# Fitting an antibody Fv to redox-active disulfide protein 2

A surface that mixes charges with small nonpolar side chains poses a chemical problem: covering it displaces water from oily and polar groups alike, and the polar groups need compensation. On bacterial redox-active disulfide protein 2, the site combined an alanine-rich helix carrying an arginine, strands bearing hydrophobic residues and a glutamate, and loops with exposed backbone.

Target sequence: MLIEVFGPGCAKCETLLRNAKAAVEQSGGDHAVVKISDYAAMAARGILSTPALAIDGQLKFQGKVASPTEILDLIKA

Starting Fv: VH: QVQLQQSGPELVRPGVSVKISCKGSGYTFTRGVIHWVKQSHAESLEWIGVIIPIRGKPNYNQKFKDKATMTVDISSSTAYLELARLTSEDSAIYYCARTSVTTTYISYWGQGTLVTVSS VL: DIVMTQTPKFLLVSAGDKVTITCKASQSIYKYLTWYQQKPGQSPKLLIYYASNRYTGVPDRFTGSGYGTDFTFTISTVQAEDLAVYFCQQDFSSPLTFGGGTKVEIK

Folding the sequences together gives this model.
Amino acid sequence: MLIEVFGPGCAKCETLLRNAKAAVEQSGGDHAVVKISDYAAMAARGILSTPALAIDGQLKFQGKVASPTEILDLIKA
Amino acid sequence: QVQLQQSGPELVRPGVSVKISCKGSGYTFTRGVIHWVKQSHAESLEWIGVIIPIRGKPNYNQKFKDKATMTVDISSSTAYLELARLTSEDSAIYYCARTSVTTTYISYWGQGTLVTVSS
Amino acid sequence: DIVMTQTPKFLLVSAGDKVTITCKASQSIYKYLTWYQQKPGQSPKLLIYYASNRYTGVPDRFTGSGYGTDFTFTISTVQAEDLAVYFCQQDFSSPLTFGGGTKVEIK
């Protein structure tokens, strides 16, 4: 799976990125985490509030920081 | 059903401006973003930019920053593209297209608006 | 800007043939690649999103694959109604950019 973390480099964005990497490591699966910080690209993707997280092109949430456990649950779904 | 209905074709002289409309229906207009795309030839698609209706905030491809102005009117669920100081190079089909807040890809396109700049 | 190099520009094929179109990105776009179909006189239509996912209602003969810089779009058994120009597009980085298109004609 491709885990996408959207954010322009705020503290919450960095925390979400760290939490997503932790969830991927706990999953034991072959997943990648990528950070998207280009504001125009985020807008083009329909991201209205940062930080945000998408999995394989589907936005899971925006405007909050999820825990590693919450993200792991989204990966397993 | 999502619909993006664009204004009709424009035949204009060089040096004037044109304003194209794109009316969204079948969804909540503020729960998505509107792209504008130029098609000069059958094989030439160029992204002009994207506008966020809830904020009215445009993000331009730098190539079009001095040519295009994107605006929205939330009350009428309509996006606008204004093209300034037209030349023959601006003759093209202009599309609006939508990305919803629940997907991250363009899933629906308007029918296109032909702009012809006659010399 | 990320340059999308799409090949070939033109294919003349018979019904039932396999069509293969490639798209190369000038830098990694991971899997942020979309394939569109544009039939004559129509607006673009989404076929494949995120390199390999068929959009709702898209027939199984249309497939996509790839990751990073090299992407492939395939029509396994081309049909007469598949006459169109096909485009790839990246949405990893602004400005969003399109490939130069592939015109598929059926003889």

Residues were numbered sequentially along each chain, not by an antibody convention. All structures and binding effects were computed rather than measured, and may be mistaken.

Initially, VH covered the target helix around Ala44 and its neighbouring loops, while VL reached Leu2, Glu4 and Ile36 on the strands. Both chains met target Arg45. Each variant was built from and compared with the best design so far, the incumbent.

## 1. VL Y32F

All told, the VL Y32F variant was predicted to bind more strongly. In CDR-L1, Tyr32 had packed against target Leu2, Glu4 and Arg45 and hydrogen-bonded to Glu4. Phenylalanine gave up that bond and exchanged Leu2 for Ile36. The hydroxyl perhaps cost more to remove from water than its bond repaid. This variant became the incumbent.

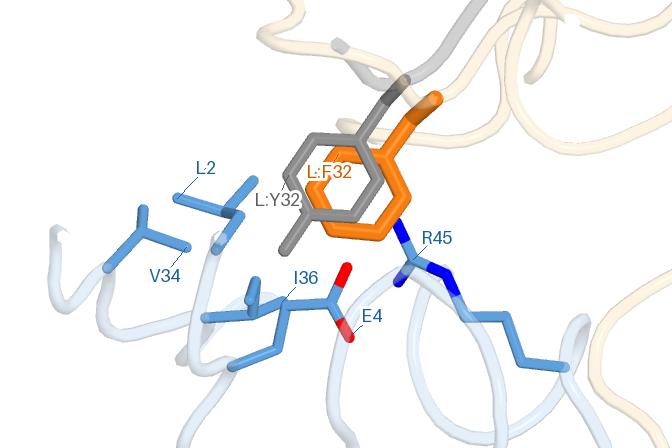
VL Y32F is shown near target Leu2, Glu4, Ile36 and Arg45, with the old side chain gray, the new one orange and target residues blue. The close-ups each come from a single predicted structure, whose polar contacts are dashed; a bond that most other predictions lack is treated as absent in the text.

## 2. VH S100Y and VL F92W

Binding was modelled for VH S100Y with VL F92W, which hurt it badly. VH Ser100 in CDR-H3 had grazed target Arg45 and Gly46, and VL Phe92 in CDR-L3 had rested on target Ile36. No reliable pose emerged afterwards. Either larger side chain might have crowded the interface, and both were discarded.

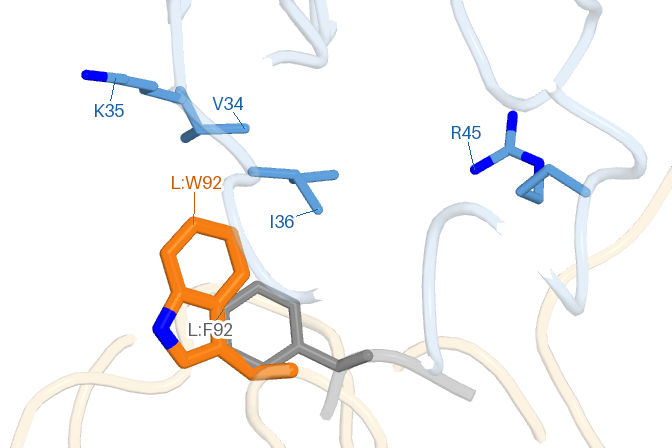
VL F92W is shown near target Val34, Lys35, Ile36 and Arg45.

## 3. VH I52M and R55L

With VH I52M and R55L, predicted binding came out far weaker than for the incumbent. In CDR-H2, Ile52 had packed against target Ala43 and Leu48, while Arg55 hydrogen-bonded to the Leu48 backbone. Leucine cannot supply that side-chain bond, and methionine is more flexible than isoleucine, but without a dependable pose the cause remained open. Neither was kept.

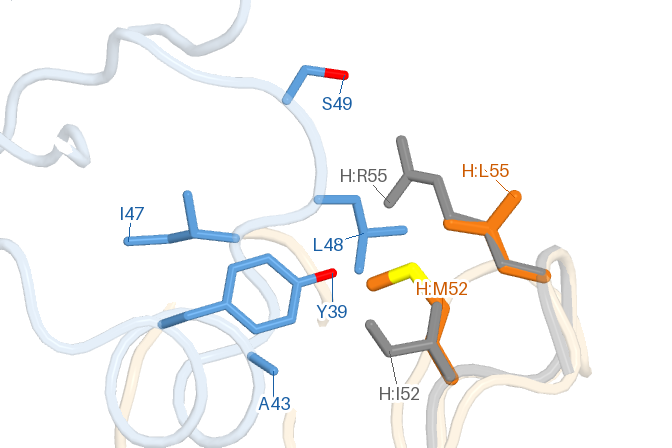
VH I52M and R55L, overlaid on the earlier pose, are shown near target Ala43, Ile47 and Leu48.

## 4. VH V33Y and VL F32Y

Overall, the variant combining VH V33Y and VL F32Y was predicted to bind much more weakly. VH Val33 in CDR-H1 had lain against target Gly46, and VL Phe32 against target Glu4, Ile36 and Arg45. The variant could not be placed confidently and was dropped. Since the starting design had accommodated VL Tyr32, crowding by the new VH ring was the likelier cause.

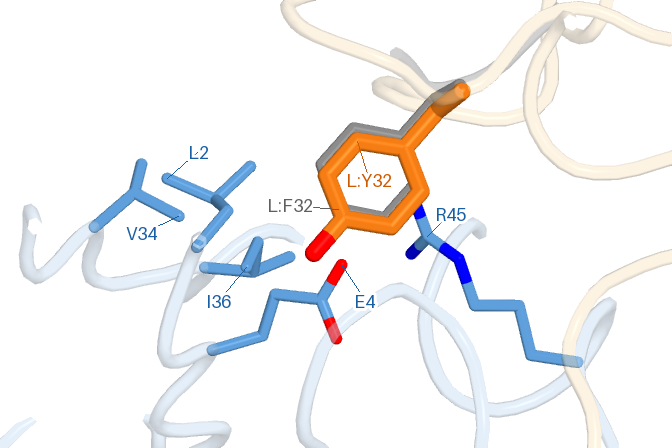
VL F32Y, overlaid on the earlier pose, is shown near target Leu2, Glu4, Ile36 and Arg45.

## 5. VL F32I and D91L

Binding was computed for VL F32I with D91L, which helped it greatly. Isoleucine packed against target Leu2 and Glu4, leaving Ile36 and Arg45. In CDR-L3, Asp91 had formed a salt bridge and a backbone hydrogen bond with target Arg45, which leucine only brushed.

Meanwhile, VH Thr104 gained a backbone hydrogen bond to target Arg45, VH Thr102 paired with the target Leu59 backbone, and VL Lys31 packed against target Leu2. Together, the mutations may have let CDR-H3 settle closer while avoiding the burial of a charge. Both entered the incumbent, their separate contributions unresolved.

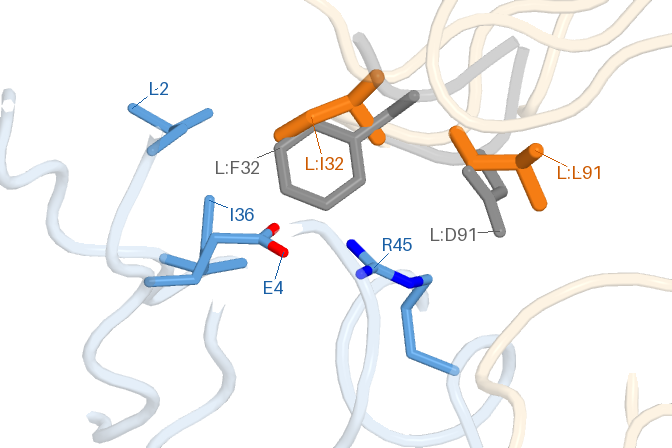
VL F32I and D91L are shown near target Leu2, Glu4, Ile36 and Arg45.

## 6. VH R55Q and VL N53R

With VH R55Q and VL N53R, predicted binding was about equal to the incumbent's. The shorter VH glutamine lost arginine's packing and hydrogen bond with target Leu48. In CDR-L2, VL Arg53 bonded to the backbone of target Asp56, which asparagine had scarcely reached. The changes may have cancelled, or both mattered little. The incumbent stayed.

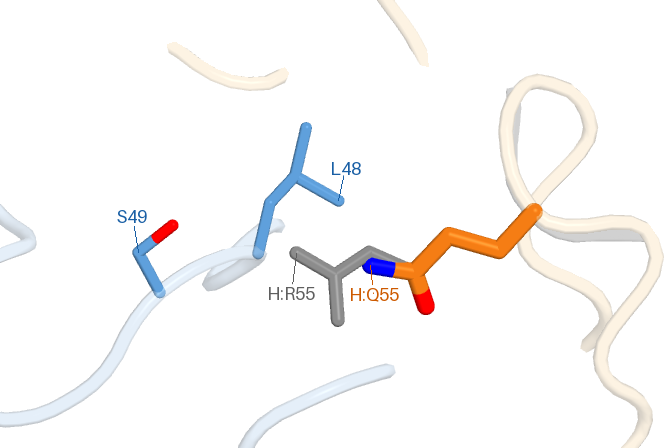
VH R55Q is shown near target Leu48 and Ser49.

## 7. VH I52V

On balance, the VH I52V variant was predicted to bind essentially no differently. One carbon smaller, valine reduced the packing on target Ala43 to a light touch, and VH Arg55 stopped packing against target Leu48. Close contact here appeared to be worth little. Isoleucine was retained.

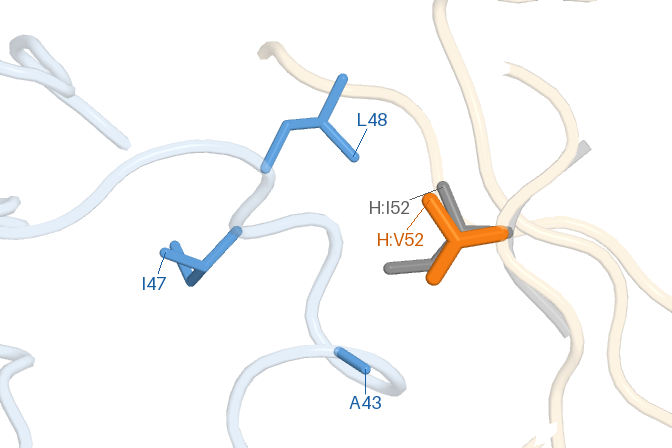
VH I52V is shown near target Ala43, Ile47 and Leu48.

## 8. VH Y105S

Binding was modelled for VH Y105S, which neither clearly helped nor hurt it. This CDR-H3 tyrosine had only skimmed target Gln58, and serine made no lasting contact. The backbone bond between VH Thr102 and target Leu59 also disappeared, suggesting that neither it nor the ring was essential. The mutation was not adopted.

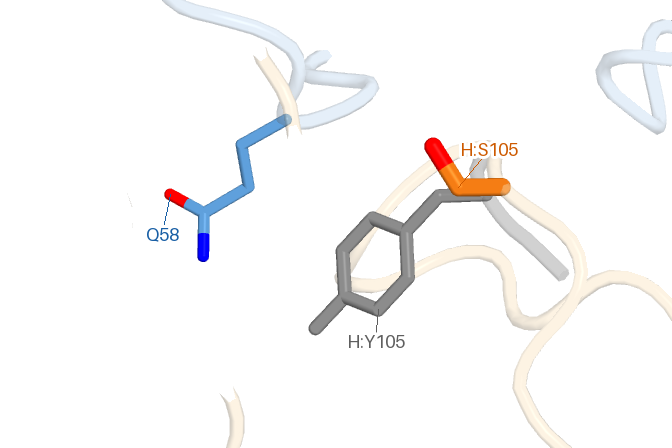
VH Y105S is shown near target Gln58.

## 9. VH N59F and T104S

With VH N59F and T104S, computed binding remained about level. In CDR-H2, phenylalanine extended asparagine's contact with target Ala40 to Tyr39 and Ala43. Serine kept threonine's packing and backbone bond with target Arg45 but lost its side-chain bonds to Arg45 and Gly57. The VH Thr102 bond also lapsed. Added packing may have offset lost hydrogen bonds, and the incumbent stood.

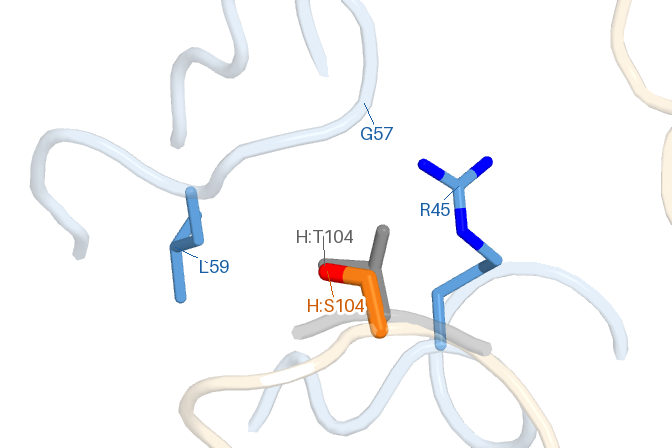
VH T104S is shown near target Arg45, Gly57 and Leu59.

## 10. VH Y105Q

All told, the VH Y105Q variant was predicted to bind about as before. Glutamine lightly touched target Arg45 and Gly57 instead of Gln58, which gained a hydrogen bond from VL Tyr49. As with serine, the position seemed tolerant of polar replacements. Tyrosine stayed.

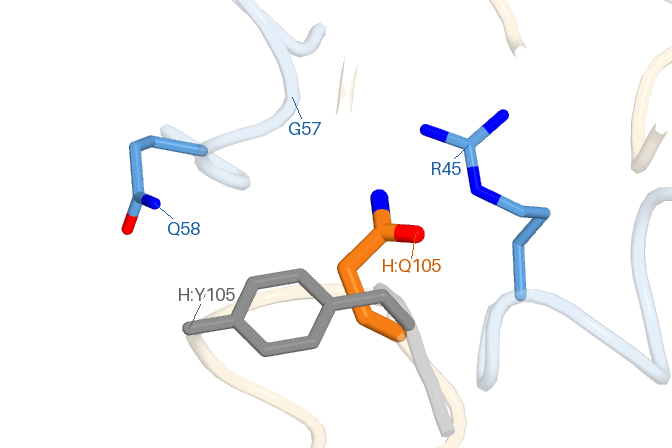
VH Y105Q is shown near target Arg45, Gly57 and Gln58.

## 11. VL L96P

Binding was computed for VL L96P, which helped it. Leucine in CDR-L3 had packed against target Ala44, whereas proline hardly reached it, and VH Arg55 lost packing on target Leu48. The contacts did not explain the gain, although proline's restricted backbone might have steadied the loop. The mutation joined the incumbent.

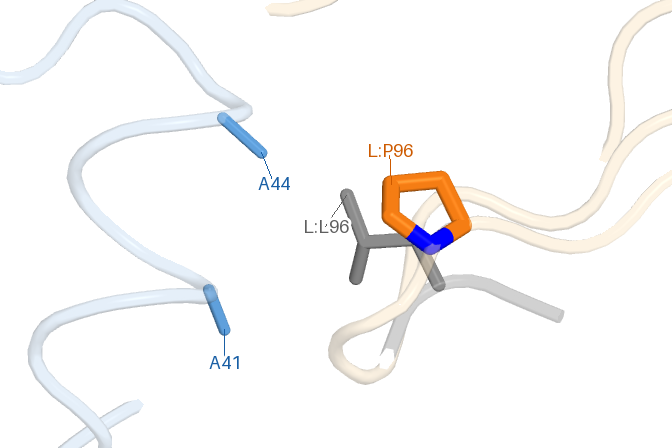
VL L96P is shown near target Ala41 and Ala44.

## 12. VL L91A

With VL L91A, predicted binding came out weaker. In the incumbent, Leu91 hydrogen-bonded through its backbone to target Arg45, which alanine merely grazed. VH Tyr105 gained contacts with that arginine, but VH Thr104 lost its packing on target Phe6 and its bonds to Gly57. Leucine's bulk may have helped hold this arrangement together, and it was retained.

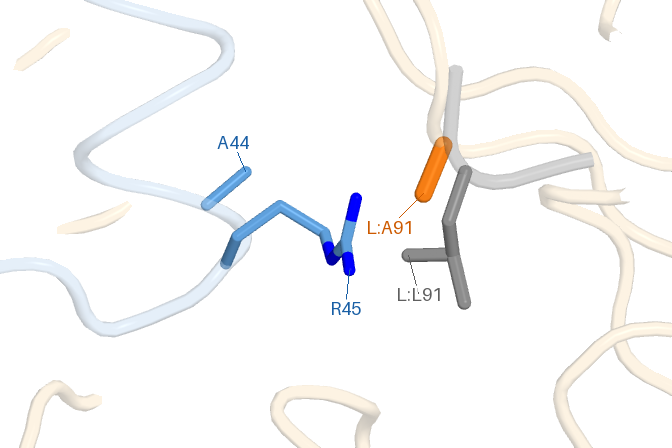
VL L91A is shown near target Ala44 and Arg45.

## 13. VH T99I and T103F

Overall, the variant carrying VH T99I and T103F was predicted to bind more weakly. Isoleucine turned a glancing contact with target Arg45 into packing, while phenylalanine, like threonine, only skirted target Arg45 and Gly57 to Leu59. VH Thr104 lost target Phe6, and VH Tyr105 lost a hydrogen bond to target Gln58. The added bulk possibly displaced CDR-H3. Neither mutation was kept.

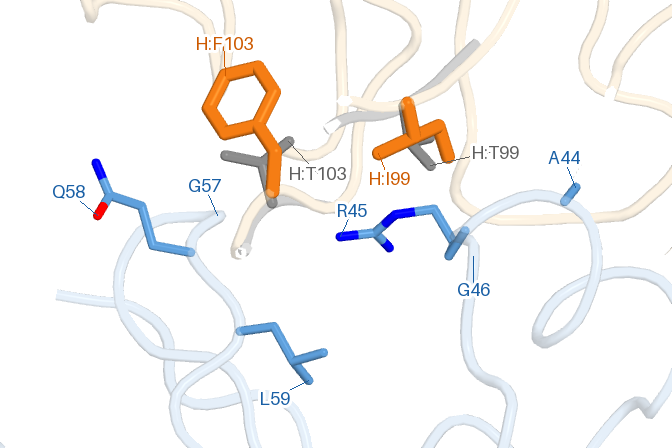
VH T99I and T103F are shown near target Ala44 to Gly46 and Gly57 to Leu59.

## 14. VL I32Y

Binding was modelled for VL I32Y, which hurt it severely. Tyrosine kept isoleucine's contacts with target Leu2 and Glu4, added Arg45, and restored the hydrogen bond to Glu4. However, VH Thr104 lost target Phe6 and its backbone pairing with Gly57, and VH Tyr105 left Gly57 too. Local gains apparently came at the expense of CDR-H3. Isoleucine remained.

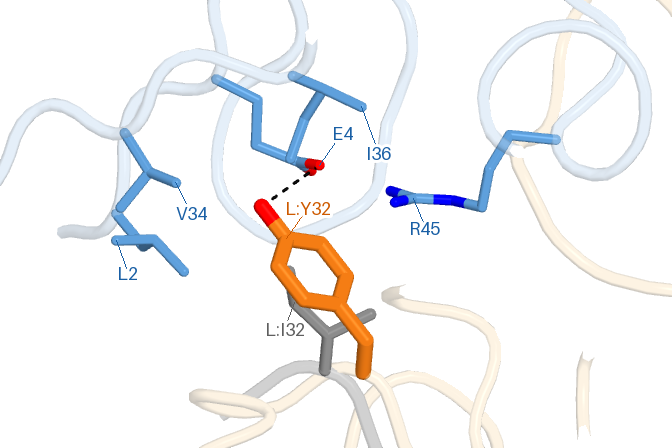
VL I32Y is shown near target Leu2, Glu4, Ile36 and Arg45.

## 15. VL I32Q

With VL I32Q, predicted binding came out far weaker. Glutamine replaced packing against target Leu2 and Glu4 with hydrogen bonds to Glu4 and Arg45, and the same CDR-H3 contacts vanished. Because glutamine has no ring, aromatic bulk could not explain both losses; a polar group beside these charges seemed the shared liability. The incumbent was unchanged.

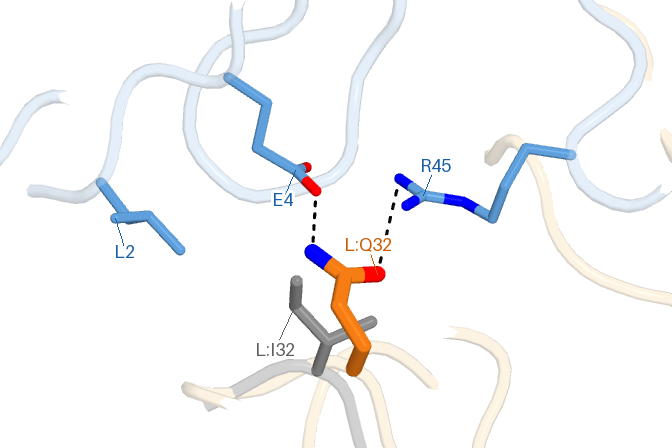
VL I32Q is shown near target Leu2, Glu4 and Arg45.

## 16. VH Y105F and VL I32G

All told, the variant with VH Y105F and VL I32G was predicted to bind more weakly. VH Phe105 packed against target Arg45, abandoning tyrosine's contact with Gly57 and bond to Gln58. VL Gly32 lost isoleucine's contacts altogether, and VH Thr104 again left target Phe6. Given the earlier tolerance at VH 105, the missing VL side chain was a plausible but unisolated cause. Both mutations were discarded.

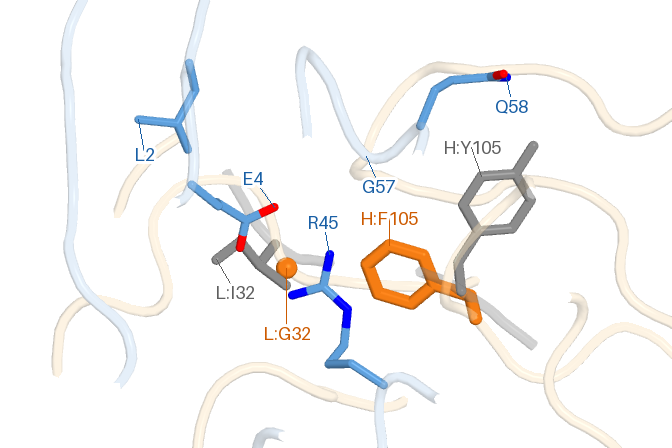
VH Y105F and VL I32G are shown near target Leu2, Glu4, Arg45, Gly57 and Gln58.

## What the predictions favored

The best design came from variant 11 and carried VL Y32I, D91L and L96P. It had a confidently modelled interface and was predicted to bind far more strongly than the start.

Final Fv: VH: QVQLQQSGPELVRPGVSVKISCKGSGYTFTRGVIHWVKQSHAESLEWIGVIIPIRGKPNYNQKFKDKATMTVDISSSTAYLELARLTSEDSAIYYCARTSVTTTYISYWGQGTLVTVSS VL: DIVMTQTPKFLLVSAGDKVTITCKASQSIYKILTWYQQKPGQSPKLLIYYASNRYTGVPDRFTGSGYGTDFTFTISTVQAEDLAVYFCQQLFSSPPTFGGGTKVEIK

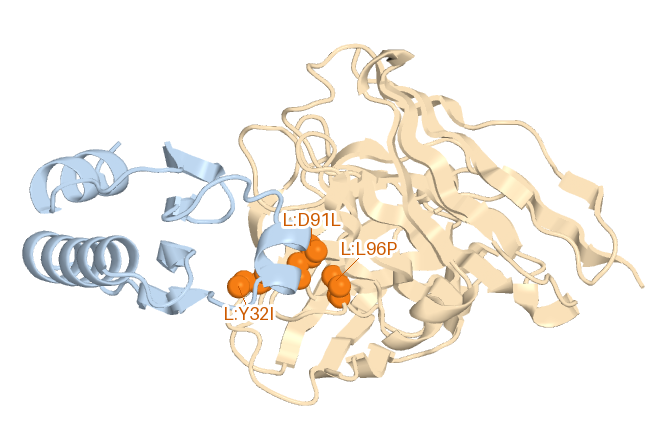
The final complex is shown with the target pale blue, the binder pale orange and side chains differing from the start as orange spheres.

The predictions favored nonpolar side chains near the target's charges: isoleucine at VL 32 against Leu2 and Glu4, and leucine over alanine at VL 91 beside Arg45. Proline was preferred at VL 96. Polar partnering came from elsewhere, with VL Tyr50 bonding to target Glu4 and Arg45, VL Lys31 pairing with target Asp56, and VH Thr104 bonding to target Arg45 and Gly57 while packing on Phe6 and Leu59.

VH Val33, His35 and Val50 covered target Ala43, Ala44 and Gly46, and VL Phe92 covered target Ile36. VH 105 tolerated serine or glutamine, and VH 52 tolerated valine.

The predictions argued against tyrosine or glutamine at VL 32 and, less directly, a large ring at VH 33. They also disfavored the bulkier pairs tried at VH 99 and 103 and at VH 100 and VL 92, as well as VH Met52 with Leu55. Above all, they favored preserving the fit of CDR-H3 over adding hydrogen bonds at VL 32.